Minibinder mutants against Immunity protein 26

The surface in question on Immunity protein 26, from Pseudomonadota, lies mostly toward the C-terminal end of the chain, where a loop rich in aromatic and other nonpolar residues runs into an acidic helix beside a short strand. The binder is an 85-residue miniprotein. All structures and outcomes here are model predictions, plausible but untested by experiment.

Target sequence: MRRKQKIEVVQAFEPSRKHIRAGDVFIYRMSNGLDYYGLVAKHKFDLGGFKNCLLLYFFDATAQDVEINELSVRKHGLLFAPTLGGSECWREGYFSTLRRVELTGEMVYPNHYFKYPQGIADENINLVDKPDPSIPIGYAAYPVGLTLLDYIEDSLN

Starting binder sequence: MKLSLKELKEFIIGNRFKIDLKRYYVIPAINKDKNGKEFLYIAFPPGKKRKPLKKITREILKKLEENGLIKVEEDEDYIVIYPAE

Predicted structure:
Amino acid sequence: MRRKQKIEVVQAFEPSRKHIRAGDVFIYRMSNGLDYYGLVAKHKFDLGGFKNCLLLYFFDATAQDVEINELSVRKHGLLFAPTLGGSECWREGYFSTLRRVELTGEMVYPNHYFKYPQGIADENINLVDKPDPSIPIGYAAYPVGLTLLDYIEDSLN
Amino acid sequence: MKLSLKELKEFIIGNRFKIDLKRYYVIPAINKDKNGKEFLYIAFPPGKKRKPLKKITREILKKLEENGLIKVEEDEDYIVIYPAE
Repeated sequence: MRRKQKIEVVQAFEPSRKHIRAGDVFIYRMSNGLDYYGLVAKHKFDLGGFKNCLLLYFFDATAQDVEINELSVRKHGLLFAPTLGGSECWREGYFSTLRRVELTGEMVYPNHYFKYPQGIADENINLVDKPDPSIPIGYAAYPVGLTLLDYIEDSLN
Repeated sequence: MKLSLKELKEFIIGNRFKIDLKRYYVIPAINKDKNGKEFLYIAFPPGKKRKPLKKITREILKKLEENGLIKVEEDEDYIVIYPAE
């Protein structure tokens, strides 16, 4: 932060209007030249009043160091908890899909939890007293537009 | 003055959209508590350095609360707005 140069997500790729589906592995490029992996864990995902969303993972793993078949939530972890999103970062040329893979138990958590004002909830908005502590807790919220870039940048700076 | 949560949500969205189109924007949502009482909430981005509400919006919320129309609760994760009573 103080002596470290701030790194930003670069608009490095061709804009895409292709359909986005669960299993899509994508990259985004930081201004330091590193490409980080993301994964579409779910599509057409409903969370309470948020309909037809993507559920996105942002791995703490770069394409320079990790092959797609090595991606693991246990080995690499996520920069931040699984997050709702839309297609804006692809349409604006920030994210670029590399290929679609079959999702494995290494690549995705078996459950997802989201913080609500009333407590922690599952994917069906049922409150959960004892979520699995190995699974990160996200937010029941939808970042609009390019706000995912802010999440990425806050995590990497 | 009578103010619905839907109208307040639309006002907040319109004000944020008109003034802050860039980033750090999360959609306000209406939900129900365990007793069925509706509330409006605004989630903050994780790891945020500042809360993404314009000064004018905060002033309006404060005035509505002072006039007894809403009750506002805020913590590190959320602003939660209840209708009065």

The starting design, which the model cannot place reliably on the target, serves as the first lead.

1. What happens to predicted binding with R23K is that it stays about where it was. This binder loop position keeps its positive charge, and neither version settles into a dependable pose. The starting design remains the current lead.

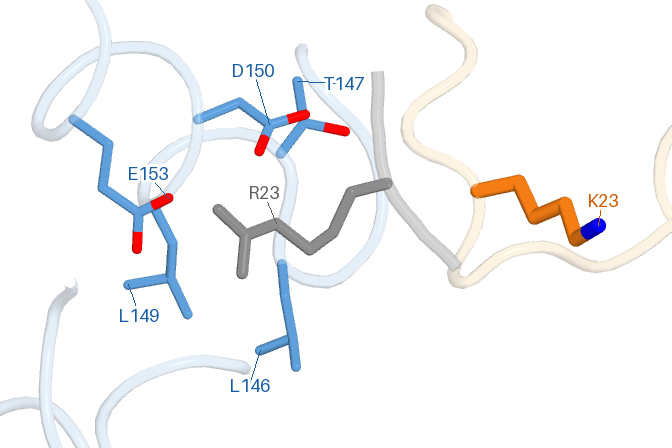
R23K near target L146, T147, L149, D150 and E153, with the old side chain gray, the new one orange and target residues blue. Dashes in these pictures mark polar contacts in a single prediction; the text goes by what most predictions agree on, which may be fewer bonds.

2. Entry for D33E: relative to the current lead, modelled binding persists essentially unchanged. Lengthening this acid in the binder's first strand leaves the placement uncertain, and the mutation is dropped.

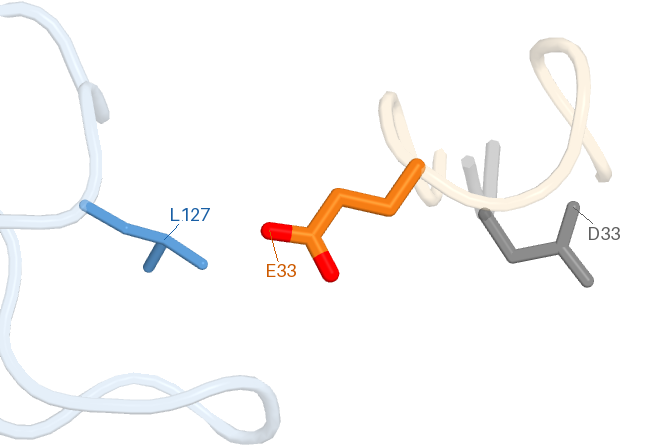
D33E with target L127, the old binder overlaid on the new pose.

3. With the current lead as the baseline, D33Y lowers predicted affinity. An aromatic ring replaces the acid, but without a reliable pose there are no contacts to explain the decline. D33 stays.

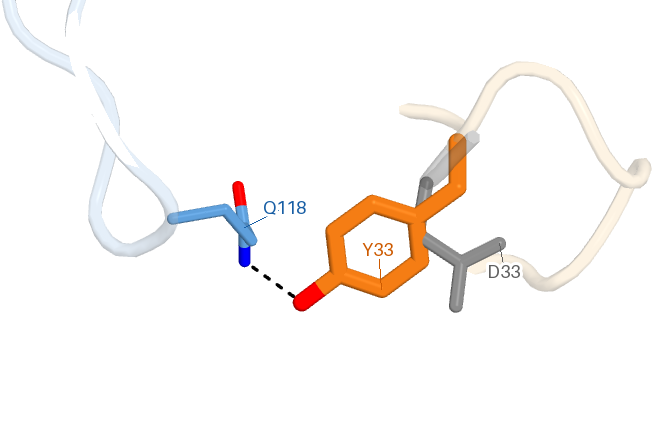
D33Y with target Q118, the old binder overlaid on the new pose.

4. Predicted affinity after Y25G/I27L: improved. A defined pose appears, with the backbone of binder G25 hydrogen bonding to the target's V144 backbone and to T147. In the same binder loop, L27 pairs backbones with target Y142 and packs against F50, Y142 and V144. Removing the tyrosine may let the two main chains approach, although the mutations arrive together and share the credit. This mutant becomes the current lead.

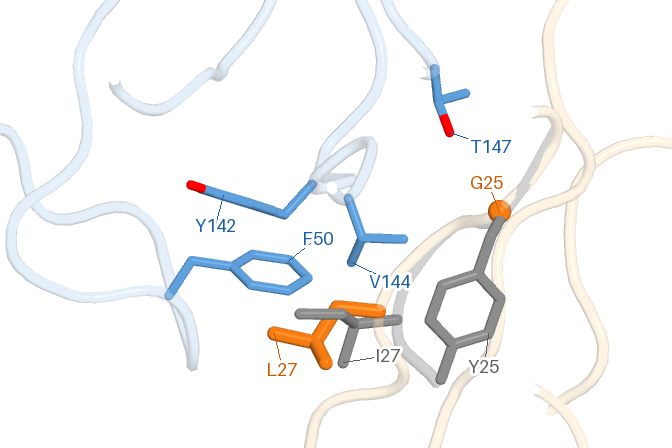
Y25G/I27L with target F50, Y142, V144 and T147.

5. With L27N in place, predicted binding rises sharply. The asparagine keeps the backbone bond to target Y142 and the packing on V144, but gives up packing on F50 and Y142. Binder Y41 now reaches target A140 and hydrogen bonds to the G48 backbone, and binder P45 meets target Y139. Meanwhile binder F39 leaves target P117 and Q118, and binder P46 leaves target Y151. The benefit may come from this reseating, since position 27 itself gains no contact. The mutant is the new lead.

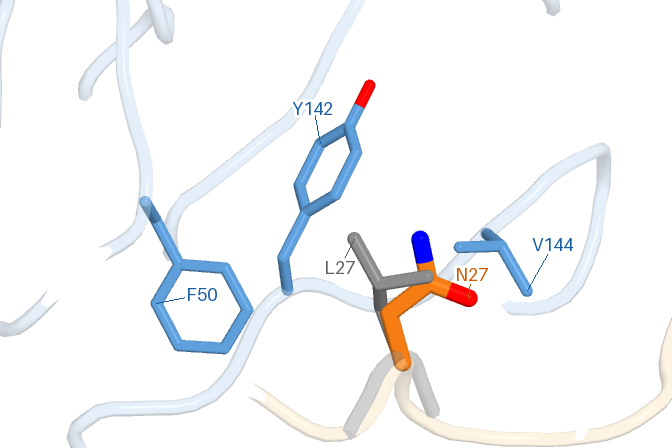
L27N with target F50, Y142 and V144.

6. What happens to computed binding with N31I is that it drops steeply. In the lead, this first-strand asparagine rests against target G48 and hydrogen bonds to Y116. Isoleucine's branched, nonpolar side chain cannot make that bond, which may be why the model no longer finds a dependable pose. N31 stays.

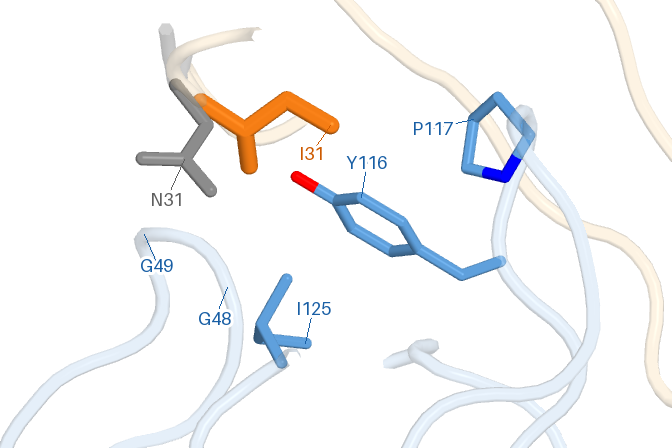
N31I overlaid on the earlier pose, with target G48, G49, Y116, P117 and I125.

7. Entry for Y78V: against the current lead, predicted binding deteriorates greatly. Y78, in the binder's fourth strand, lies on target K115, Y116 and P117 and hydrogen bonds to the backbone of K115 and A140. Valine is probably too short to cover this patch, and the pose becomes uncertain. The mutant is discarded.

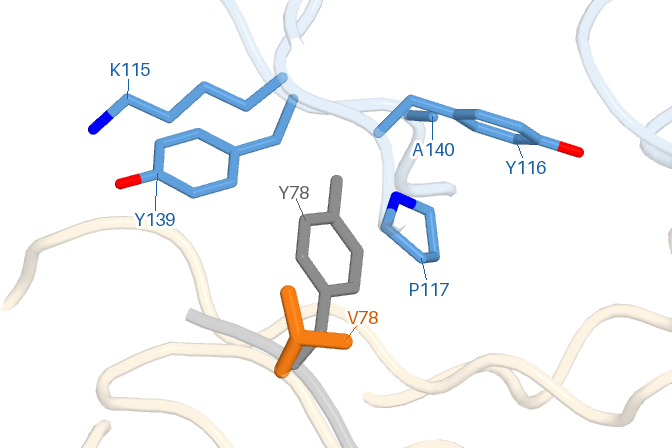
Y78V overlaid on the earlier pose, with target K115, Y116, P117, Y139 and A140.

8. Taking the current lead as the baseline, A29K/K48Q greatly lowers expected affinity. Binder A29, in the first strand, packs on target F50; lysine keeps that contact and adds packing and a backbone-directed hydrogen bond at G49. Binder K48, in a loop, sits near the like charge of target K6 and bonds through its backbone to D154, whereas glutamine makes no lasting contact. Binder K22 and R23 also lose contacts with target L146 and D150, respectively. Neither mutation can be blamed alone, and neither is kept.

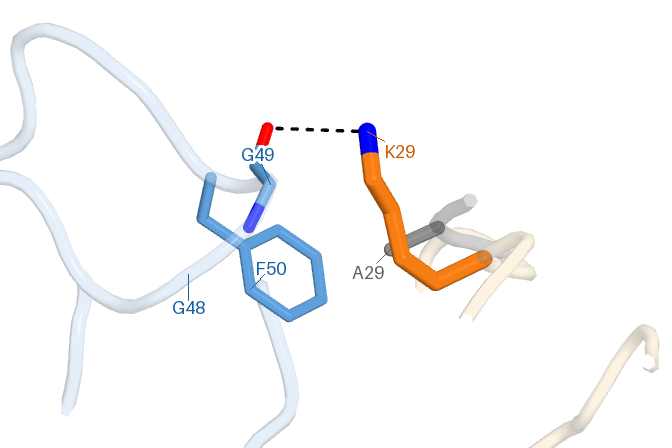
A29K with target G48, G49 and F50.

9. Modelled affinity after K48P: much reduced. Proline packs on target D154, but the backbone hydrogen bond to it is gone, plausibly because proline has no amide hydrogen. Binder Y78 also loses its bond to target A140. Any relief from removing the charge near target K6 appears insufficient, and the lead stands.

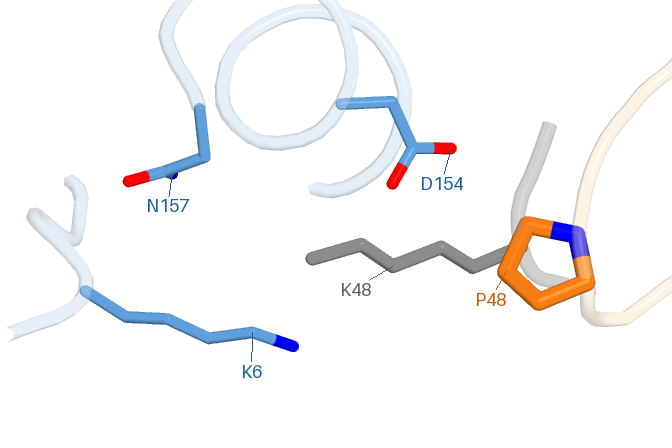
K48P with target K6, D154 and N157.

10. With D33E in place, this time on the current lead, predicted binding falls. The aspartate has no lasting target contact, and glutamate only grazes Q118. Binder N31, K32 and F39 gain contacts with target Q118, while N31 loses G48 and Y116, and F39 loses Y116. This shift may be a poor trade, though the contacts do not settle it. D33 is retained.

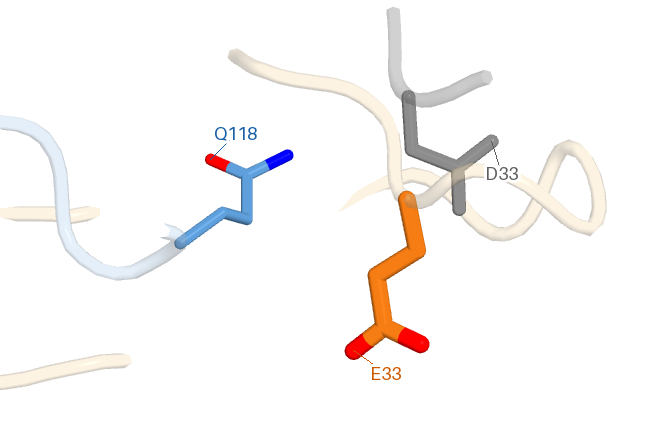
D33E with target Q118.

11. What happens to expected binding with K22Q is that it goes down substantially. This binder loop lysine forms a salt bridge with target E92 and packs on L146. Glutamine preserves only the backbone pairing with L146, and binder N31 and F39 lose touch with target Y116. Both the charge and the long aliphatic stem of lysine may matter, and K22 stays.

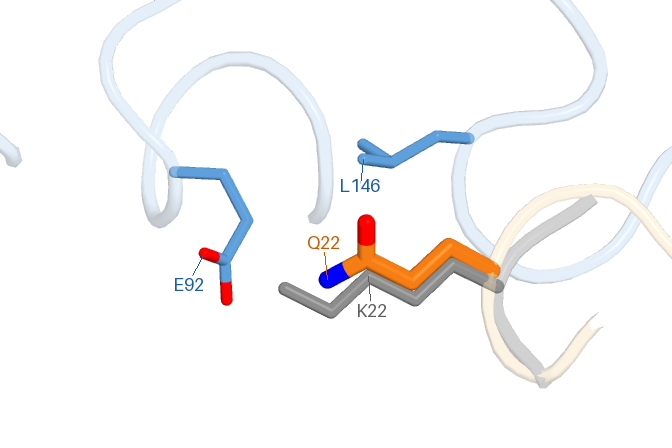
K22Q with target E92 and L146.

12. Entry for G25L: compared with the current lead, computed binding deteriorates sharply. The backbone bonds to target V144 and T147 survive, so local contacts do not explain the loss. Farther off, binder N31 and Y41 lose contacts with target G48, and Y41 leaves A140. Along with the earlier tyrosine, this suggests that bulk at position 25 disturbs how the binder sits. Glycine is kept.

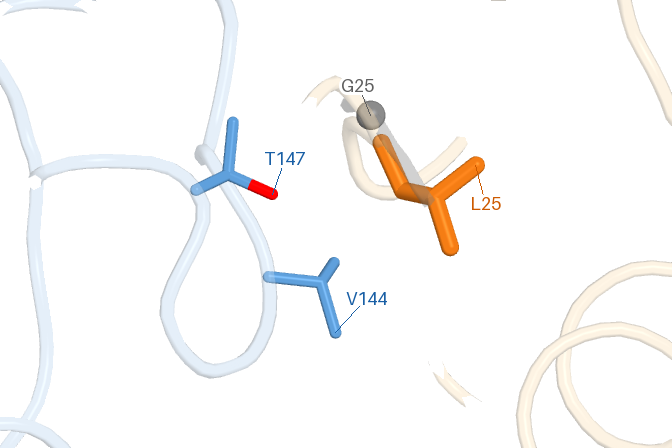
G25L with target V144 and T147.

13. Against the current lead, R23N/K49P lowers predicted affinity. Binder R23 lies along target L146, T147, L149 and D150 and forms salt bridges with D150 and E153; asparagine merely brushes V144 through T147. K49, in the binder's second helix, packs and pairs its charge with target D150, which proline hardly reaches. Both mutations remove positive charge facing the acidic helix, a likely cost that cannot be divided between them. The mutant is dropped.

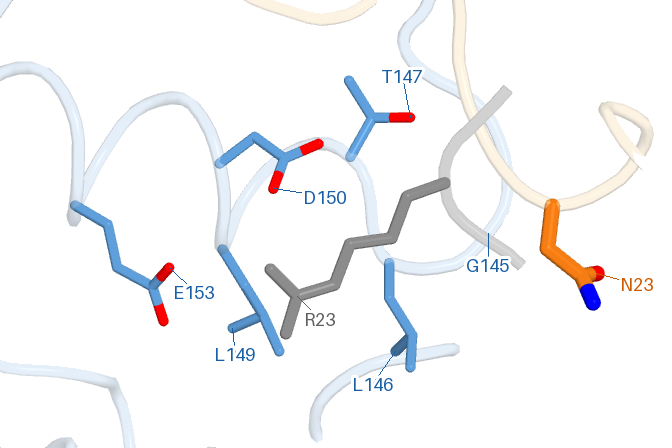
R23N with target G145, L146, T147, L149, D150 and E153.

14. Expected affinity after R23M: greatly reduced. Methionine is long but uncharged and holds no steady target contact, and neighbouring binder K22 loses its backbone bond to target L146. A nonpolar chain alone seems unable to replace the arginine, which stays.

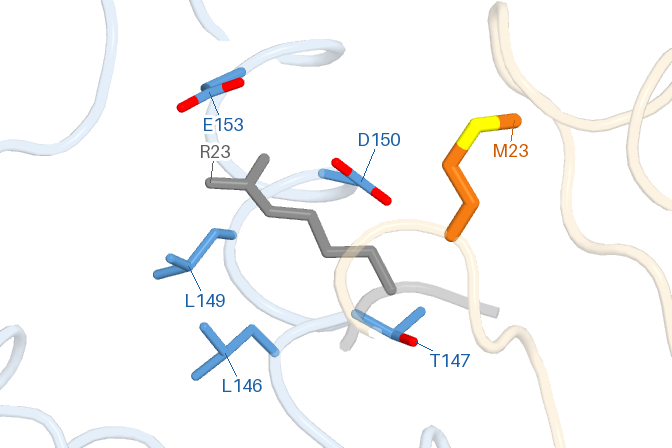
R23M with target L146, T147, L149, D150 and E153.

15. With R23K in place on the current lead, modelled binding falls. Lysine keeps the charge yet only skims target V144, L146 and T147, with no salt bridge to D150 or E153. Binder K22 again loses its bond to L146. Arginine's reach and broad guanidinium group probably matter beyond charge, something the poorly placed starting design could not reveal. The lead is unchanged.

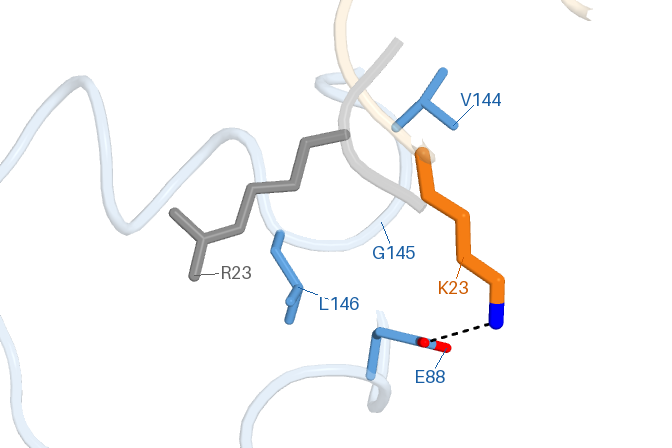
R23K with target E88, V144, G145 and L146, the old binder overlaid on the new pose.

16. What happens to predicted binding with A29G/Y41L is that it drops heavily. Without its methyl group, binder position 29 scarcely meets target F50. Y41, in the binder's second strand, spans target G48, F50, Y116, P117 and A140 and hydrogen bonds to the G48 backbone; leucine retains only Y116 and P117. Both mutations thin the packing around F50, a plausible shared cause, and neither is carried forward.

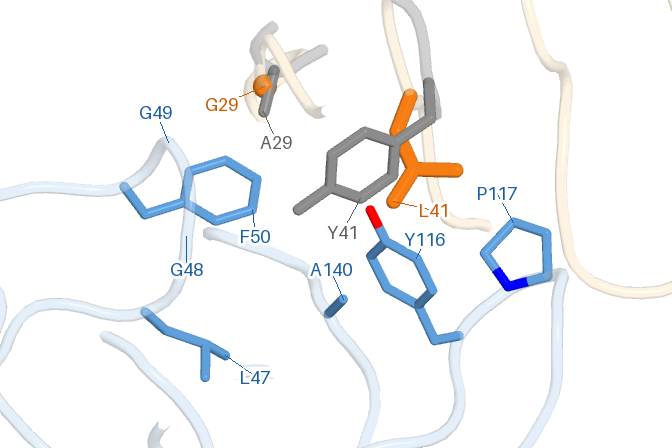
A29G/Y41L with target L47, G48, G49, F50, Y116, P117 and A140.

17. Entry for Y78F: relative to the current lead, predicted binding improves. Phenylalanine gives up the hydrogen bonds to target K115 and A140, but keeps the packing on K115, Y116 and P117 and adds Y139. Binder V26 gains target P143, and binder N31 moves its hydrogen bond to target Q118 while packing on Y116. Set beside valine, this suggests that the ring matters and the hydroxyl is dispensable. The mutant becomes the lead.

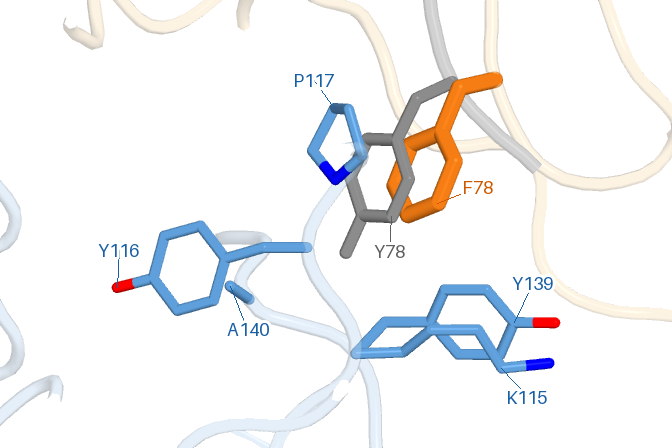
Y78F with target K115, Y116, P117, Y139 and A140.

The best design overall carries Y25G/I27N/Y78F. It is predicted to bind far better than the start, with a confidently modelled interface.

Final binder sequence: MKLSLKELKEFIIGNRFKIDLKRYGVNPAINKDKNGKEFLYIAFPPGKKRKPLKKITREILKKLEENGLIKVEEDEDFIVIYPAE

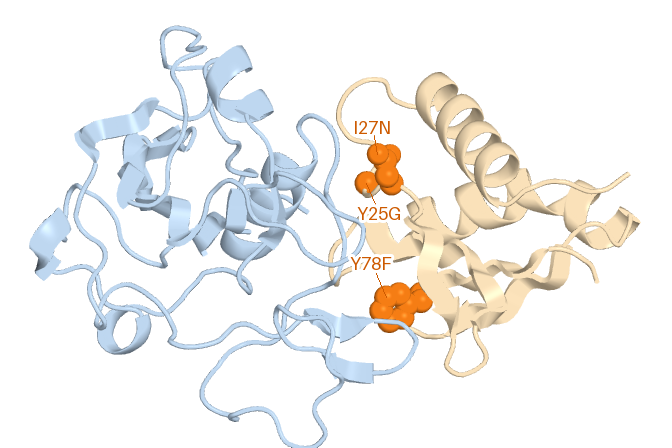
The whole final complex, with the target pale blue, the binder pale orange and side chains that differ from the start as orange spheres.

The predictions favor a binder loop that pairs its backbone with target Y142, V144 and L146, with glycine at binder position 25 and asparagine over leucine at 27. Facing target D150 and E153, they favor arginine at 23, accompanied by K49, although K49 is never changed alone. Lysine is preferred at 22, where it packs on target L146, even though its salt bridge to E92 is absent from the final model. It is also preferred at 48, whose backbone bonds to target D154.

Over target K115, Y116, P117 and Y139, the predictions favor an aromatic ring at binder position 78, phenylalanine ahead of tyrosine. They also favor polar N31 near target Y116 and Q118 and, on evidence from double mutants only, binder Y41 with A29 against target F50. The changes they disfavor are bulk at 25, proline at 48, isoleucine at 31, valine at 78, larger residues at 33, and replacing R23, even with lysine.